Interface edits in a nanobody designed against a Leptospira DUF7660 protein

The site on the target, a DUF7660 domain-containing protein from Leptospira, posed a mixed chemical problem. Its largely helical surface set acidic side chains, which are costly to remove from water, among aromatic and aliphatic ones, and a binder had to accommodate both. All structures and outcomes described here were computed, and none was tested experimentally.

Target sequence: MERKNVKSKKEFKLFLMELIEDYRQNKEMWECCDIETFLENILVYSEDIIGFYRNSNLDLNPEIASWQLFADILCGARIYE

Starting nanobody: EVQLVESGGGVVQPGGSLRLSCAASGFIFSLSRMYWYRQAAGIERELIASISYLGRTKYVDSVKGRFTISRDNSENTMYLQMNSLRAEDTGLYYCAKQGPPDSDDLNRGIRYYYWGQGTLVTVSS

In silico complex, binder last:
């Protein structure tokens, strides 16, 4: 699933629609299939997401809430455990 | 920087026991899922056990009931207790922690891991 700019509520809803479709089409690539495990992945990835921004040369401060941050956390929680 | 250092490997008779340790630093150990992998000669690394930050454990069938993964968050250390060892358990044992992805990794669903150097376990008479 390709990272997209998410700067509004409307764009976040479109991101969520794509995320749902990614789960339906590529379930085998998701690290977990149950809600508890996915919530755990969100927690642990939200702690380490600064590494994603450094590795990708992206200028985003994960200490400041934003639509982009929430989208990036959810996207990474598919594979980061 | 992330560092993982395994220890406790050695030579042991079939049916014997060993306890491996993985000393971790450079990340928040108490919030990390940790893994044990092993590699026999000529074979790809094999995941054998994992433990979540809440202590939930998973094992492959070949070690279930014989191996026990555990963690001590106050010591930043993960353990693998190996009982009833068999010749097929011979190999290099690695601890691992998943590292943060980059954009390419997310697009492709690729997982990146930090590895220790490995500790050798030999089960022979």
């Amino acid at each position: 699933m390709e990272r997209k700019n998410v700067k509004s509520k409307k764009e976040f809803k479109l991101f969520l629609m794509e995320l749902i479709e990614d789960y339906r089409q590529n379930k085998e690539m998701w690290e977990c299939c149950d809600i508890e495990t996915f919530l755990e992945n969100i927690l642990v990835y939200s702690e380490d997401i600064i590494g994603f921004y450094r590795n990708s040369n992206l200028d985003l401060n994960p200490e400041i809430a934003s639509w982009q941050l929430f989208a990036d956390i959810l996207c990474g929680a598919r594979i980061y455990e | 920087e992330v560092q993982l250092v395994e220890s406790g490997g050695g030579v042991v008779q079939p049916g014997g026991s060993l306890r491996l340790s993985c000393a971790a630093s450079g990340f928040i150990f108490s919030l990390s899922r940790m893994y044990w992998y092993r590699q026999a000669a000529g074979i790809e690394r094999e995941l054998i056990a994992s433990i979540s930050y809440l202590g939930r454990t998973k094992y492959v069938d070949s070690v279930k009931g014989r191996f026990t993964i555990s963690r001590d968050n106050s010591e930043n250390t993960m353990y693998l207790q190996m009982n009833s060892l068999r010749a097929e358990d011979t190999g290099l044992y690695y601890c691992a922690k998943q590292g943060p992805p980059d954009s390419d990794d997310l697009n492709r669903g690729i997982r990146y891991y930090y590895w220790g150097q490995g500790t050798l376990v030999t089960v022979s008479s």

Residues were numbered sequentially along each chain, not by an antibody scheme. Every edit was made in the binder and compared with the parent sequence, the best design up to that round.

Round 1 made N107H in CDR3, where the asparagine lay against target E2. The edited binder was predicted to bind about as strongly. Histidine replaced that contact with a backbone-to-backbone hydrogen bond to target M1, apparently an even trade, and was not kept.

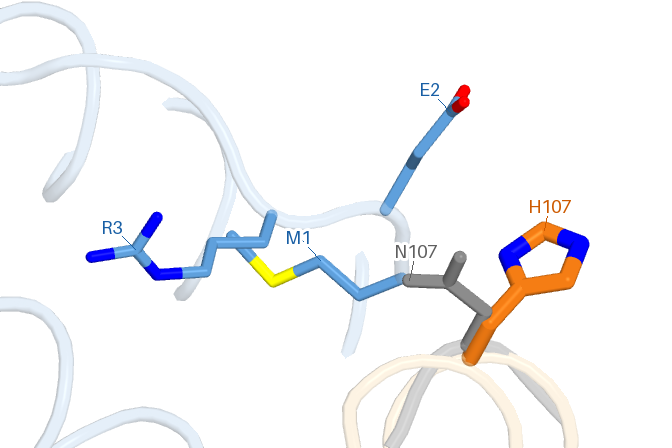
N107H near target M1, E2 and R3, with the old side chain gray, the new one orange and target residues blue. Here and below, any dashes link polar atoms that lie close in one sampled model; the text follows the consensus of the predictions, so the two can differ.

Round 2 made L31R in CDR1, where the leucine rested on target E47. In the model, the binder held on much as before. Arginine preserved the contact and added a salt bridge to E47, with a few new contacts elsewhere. The cost of desolvating the charges may have offset the gain, and the parent sequence stood.

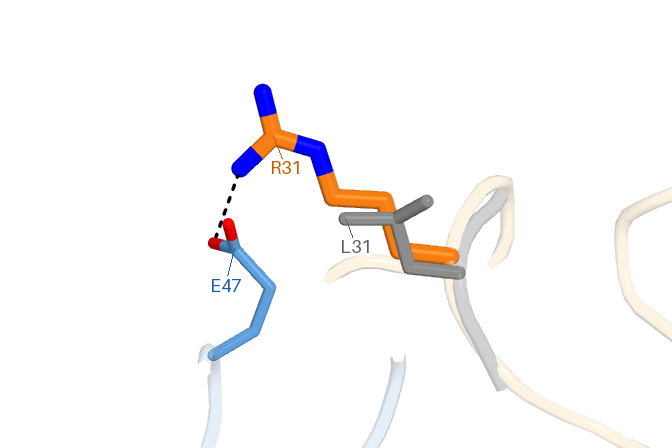
L31R beside target E47.

Round 3 made Q98L in CDR3. The glutamine hydrogen-bonded to the backbone of target I79 and E81 and lay against Y80. Following the edit, the complex was predicted to be less stable. No reliable pose emerged, but leucine cannot make those side-chain bonds, which may have mattered in this parent sequence. Glutamine stayed.

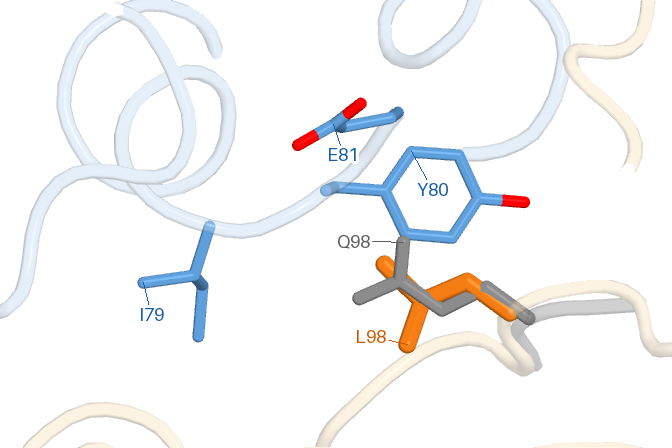
Q98L with target I79, Y80 and E81.

Round 4 made Y53F in CDR2, where the tyrosine touched target E40 and L43. Predicted affinity was essentially unchanged. Phenylalanine held both contacts and also reached target V44, suggesting that the hydroxyl contributed little. The edit was not carried forward.

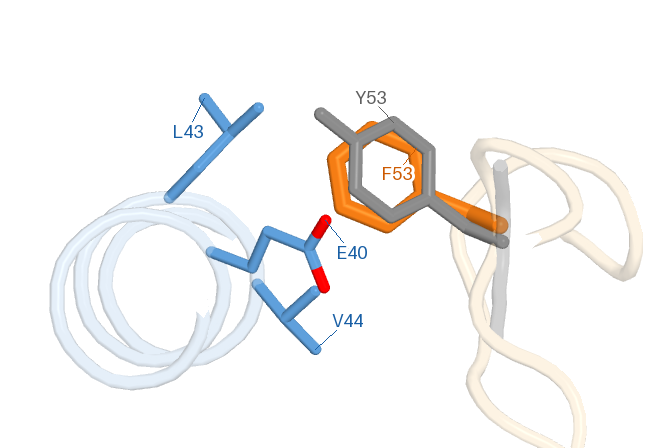
Y53F with target E40, L43 and V44.

Round 5 made R111F in CDR3. The arginine lay across target E31 and I79 and formed a salt bridge with E31. With this edit, the binder was expected to bind less strongly. It could not be placed with confidence; plausibly, a neutral ring was a poor substitute for a cation beside the glutamate. Arginine was retained.

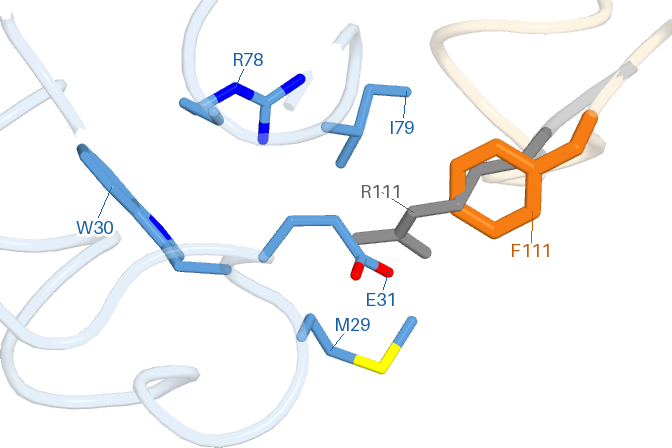
R111F among target M29, W30, E31, R78 and I79.

Round 6 made K97D in CDR3, where the lysine formed a salt bridge with target D48 and a hydrogen bond with Y80. Put simply, the edit loosened predicted binding, and it was discarded. The pose was uncertain, although a carboxylate facing target D48 would probably be repelled.

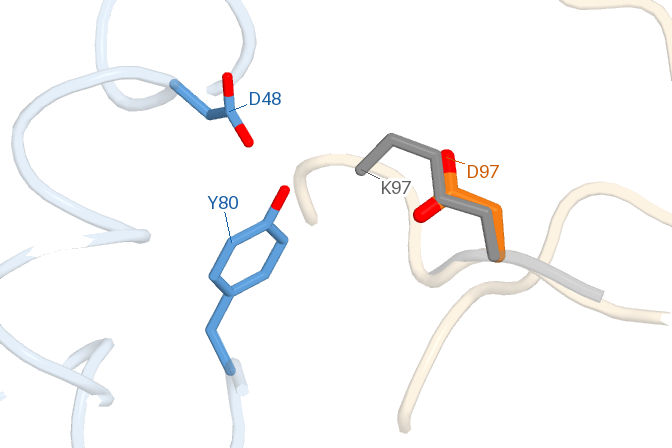
K97D with target D48 and Y80.

Round 7 made R56N in CDR2. The arginine hydrogen-bonded to target T37 and paired with the charge of E40. The modelled complex was about equally stable afterward. Asparagine made no persistent contact with the target, so the contacts did not explain this tolerance. The parent sequence was left as it was.

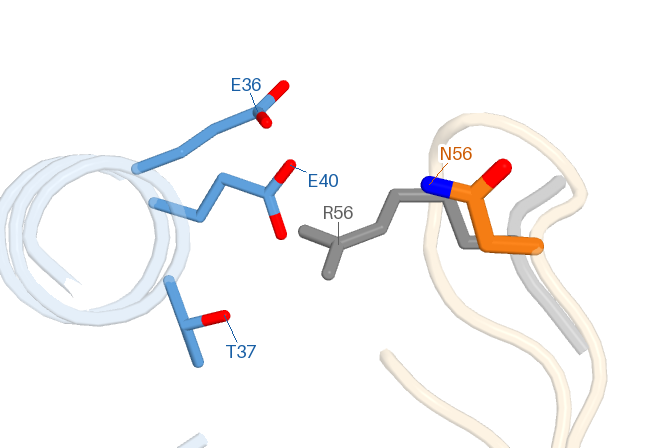
R56N near target E36, T37 and E40.

Round 8 made P100V in CDR3. The proline sat against target G51, and its backbone hydrogen-bonded to target N55. Computed affinity turned out higher, and the edit entered the parent sequence. Valine kept both interactions and also reached target F52 and Y80, while binder P101 gained contact with Y80. A compact, branched hydrocarbon probably fitted well between the glycine and the aromatic rings. Binder K97 lost its salt bridge to target D48, which suggested that the result of round 6 owed more to repulsion than to a missing bridge.

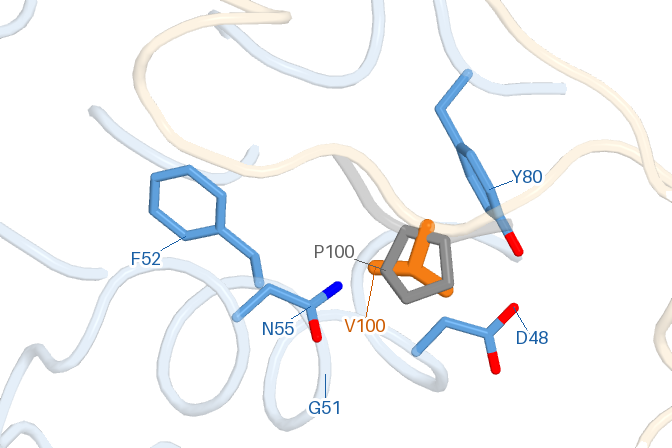
P100V among target D48, G51, F52, N55 and Y80.

Round 9 made L31R in the new parent sequence, where the leucine still touched target E47. The binder was predicted to bind about as strongly with the edit as without. The salt bridge to E47 formed again, but binder Y53 lost contact with target E40, and binder K97 lost its hydrogen bond to target Y80. These changes may have cancelled, and leucine remained.

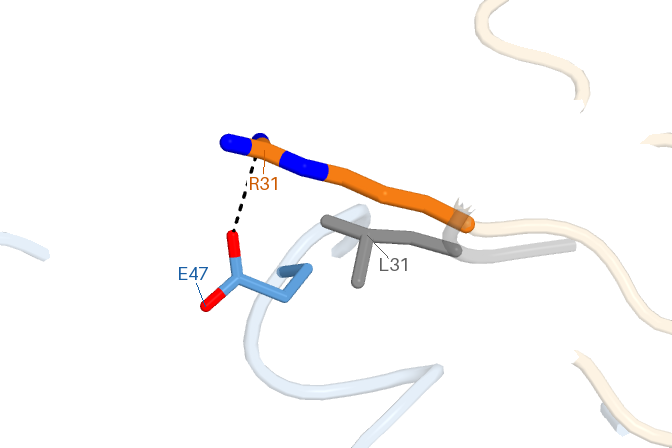
L31R next to target E47.

Round 10 made Q98Y, replacing the glutamine that touched target Y80 and bonded to the backbone on either side of it. In the model, this made the binder hold less tightly, and the edit was dropped. No dependable pose was obtained. The large, rigid ring may have been unable either to reproduce the glutamine's bonds or to fit its space.

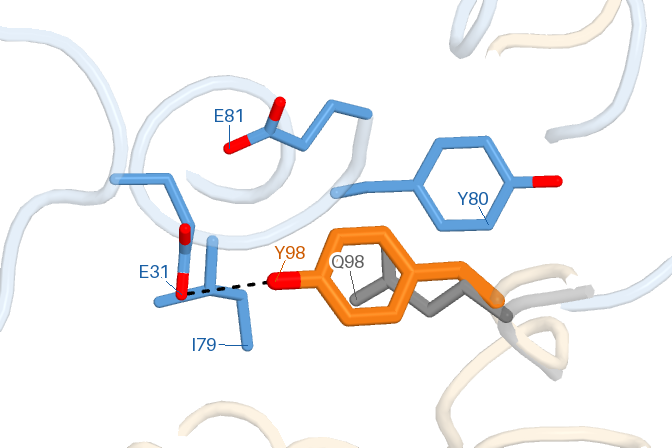
Q98Y with target E31, I79, Y80 and E81.

Round 11 made S52E in CDR2, where the serine only grazed target E40. The resulting complex was computed to be less stable. The glutamate pressed against E40, bringing like charges together, and binder R33 and Y53 lost their interactions with that residue. Repulsion probably outweighed the contacts gained elsewhere, and serine was kept.

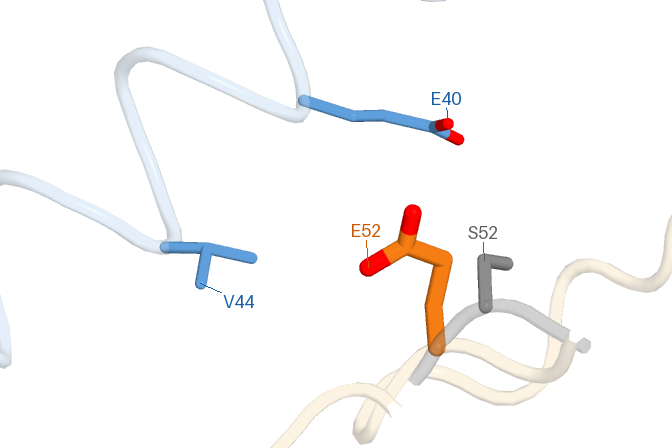
S52E beside target E40 and V44.

Round 12 made V100H. The valine contacted target G51, F52 and Y80, with a backbone hydrogen bond to N55. Predicted affinity was far lower, so valine stayed. The variant had no trustworthy pose, but a larger, more polar ring was probably ill suited to the close nonpolar space that had accepted proline and valine.

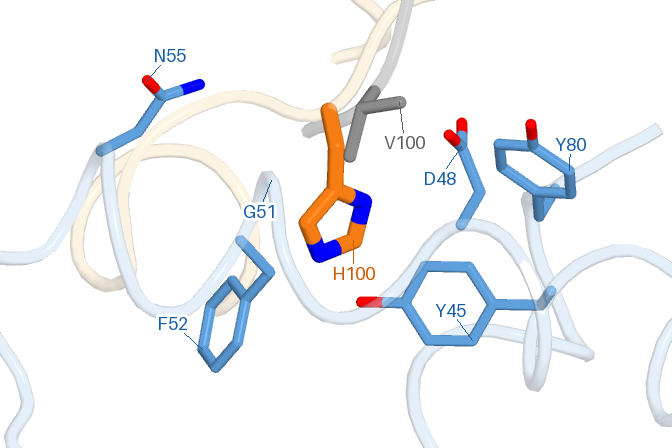
V100H among target Y45, D48, G51, F52, N55 and Y80.

Round 13 made S103I in CDR3, where the serine's backbone hydrogen-bonded to target S56. So edited, the binder was predicted to bind more strongly, and it became the parent sequence. Isoleucine preserved the bond and settled against target R3, F52 and S56. The likely benefit was added nonpolar burial around F52, at no cost to a bond that needed only the main chain.

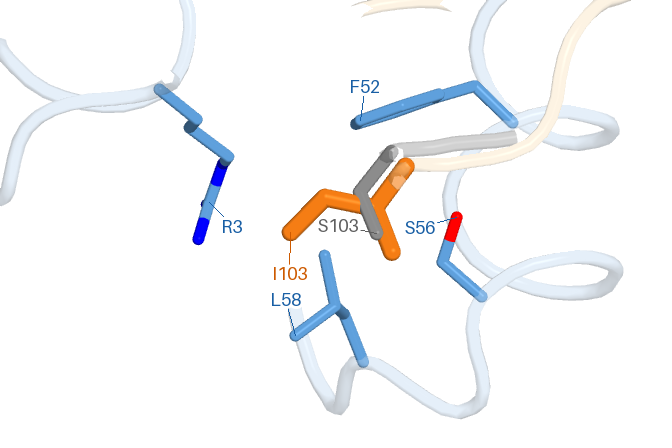
S103I with target R3, F52, S56 and L58.

Round 14 made F29S in CDR1, where the phenylalanine had no lasting contact with the target. The edit tightened modelled binding and was carried forward. Serine touched target D48 and hydrogen-bonded to it. Nearby, binder L31 gained contact with target V44 and E47, and binder S32 with target Y80. In exchange, binder R33 lost its salt bridge to target E40, and binder Y53 left target E40 and L43. A small hydroxyl-bearing residue apparently let CDR1 sit closer to the helix.

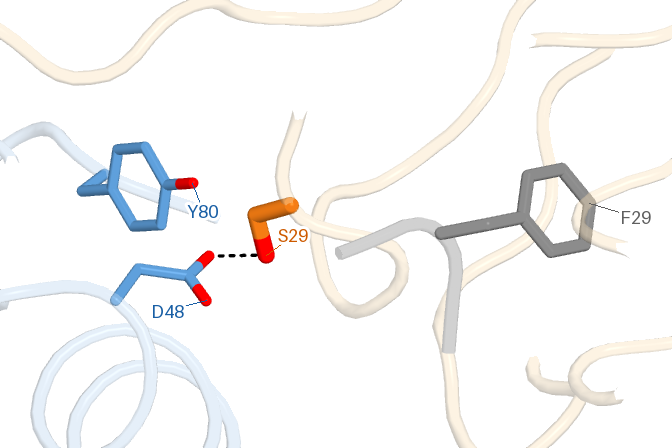
F29S with target D48 and Y80, the old binder superimposed on the new pose.

Round 15 made S29L, replacing the serine that bonded to target D48. Following this edit, the predicted complex was less stable. Leucine, like phenylalanine, found no consistent partner, and the neighboring CDR1 contacts gained in round 14 disappeared, while the salt bridge from binder R33 to target E40 returned. This reversal supported a preference for a small polar residue, although size and hydrogen bonding were not separated. Serine was retained.

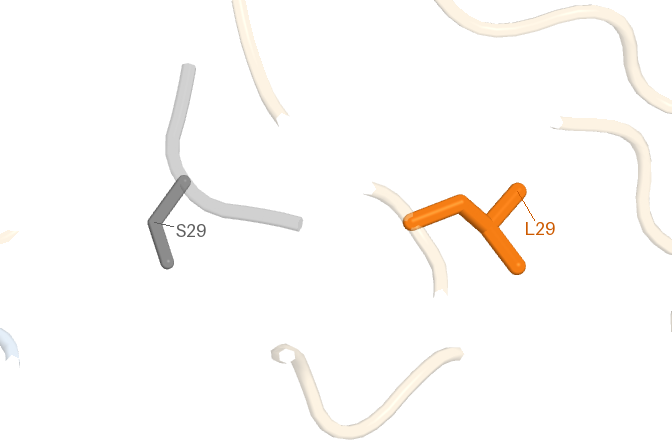
S29L, with the old binder superimposed on the new pose and no target residue near enough to draw.

Round 16 made Q98L in a parent sequence that now carried P100V, S103I and F29S. The glutamine still bonded to the backbone of target I79 and E81 and touched Y80. Predicted affinity turned out higher, and the edit was adopted. Leucine lay against target Y80 and E81, while binder L31 gained a backbone hydrogen bond to target D48 and binder L106 lost contact with target I79. The same edit had been unfavorable in round 3. The intervening edits may have seated the binder so that packing could replace the glutamine's bonds, but none could be credited individually.

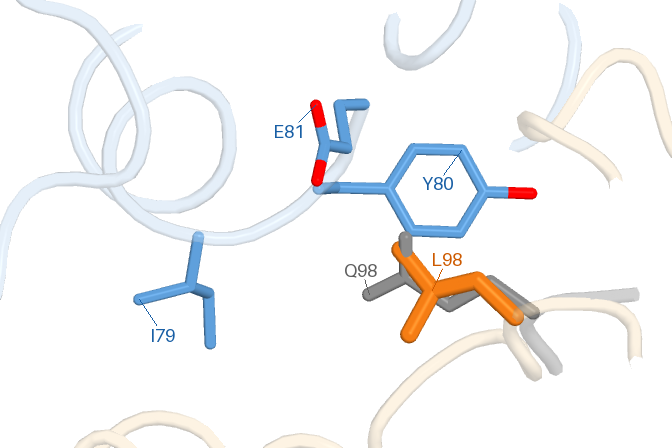
Q98L beside target I79, Y80 and E81.

The best design combined F29S, Q98L, P100V and S103I. It was predicted to be far better than the starting nanobody, and its interface was modelled with confidence.

Final sequence: EVQLVESGGGVVQPGGSLRLSCAASGFISSLSRMYWYRQAAGIERELIASISYLGRTKYVDSVKGRFTISRDNSENTMYLQMNSLRAEDTGLYYCAKLGVPDIDDLNRGIRYYYWGQGTLVTVSS

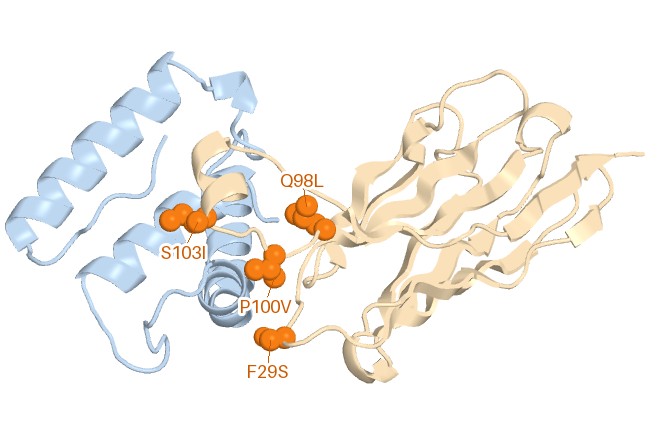
The final complex, with the target pale blue, the binder pale orange and side chains that differ from the start shown as orange spheres.

Overall, the predictions favored aliphatic side chains in CDR3 around target F52 and Y80: a compact valine at binder position 100, isoleucine at 103, and leucine at 98 once the other retained edits were present. In CDR1, they favored a small hydrogen-bonding residue at 29, facing target D48. Arginine was preferred to phenylalanine at 111, beside target E31. Binder R33 and Y35 engaged target E81, and binder P101 and L106 added nonpolar contact, although these positions were not varied. Salt bridges alone were a poor guide, since neither adding one at binder position 31 nor removing one at 56 appreciably changed predicted binding. The predictions disfavored acidic residues at binder positions 52 and 97, opposite target carboxylates, as well as histidine at 100, tyrosine at 98 and bulky hydrophobic side chains at 29.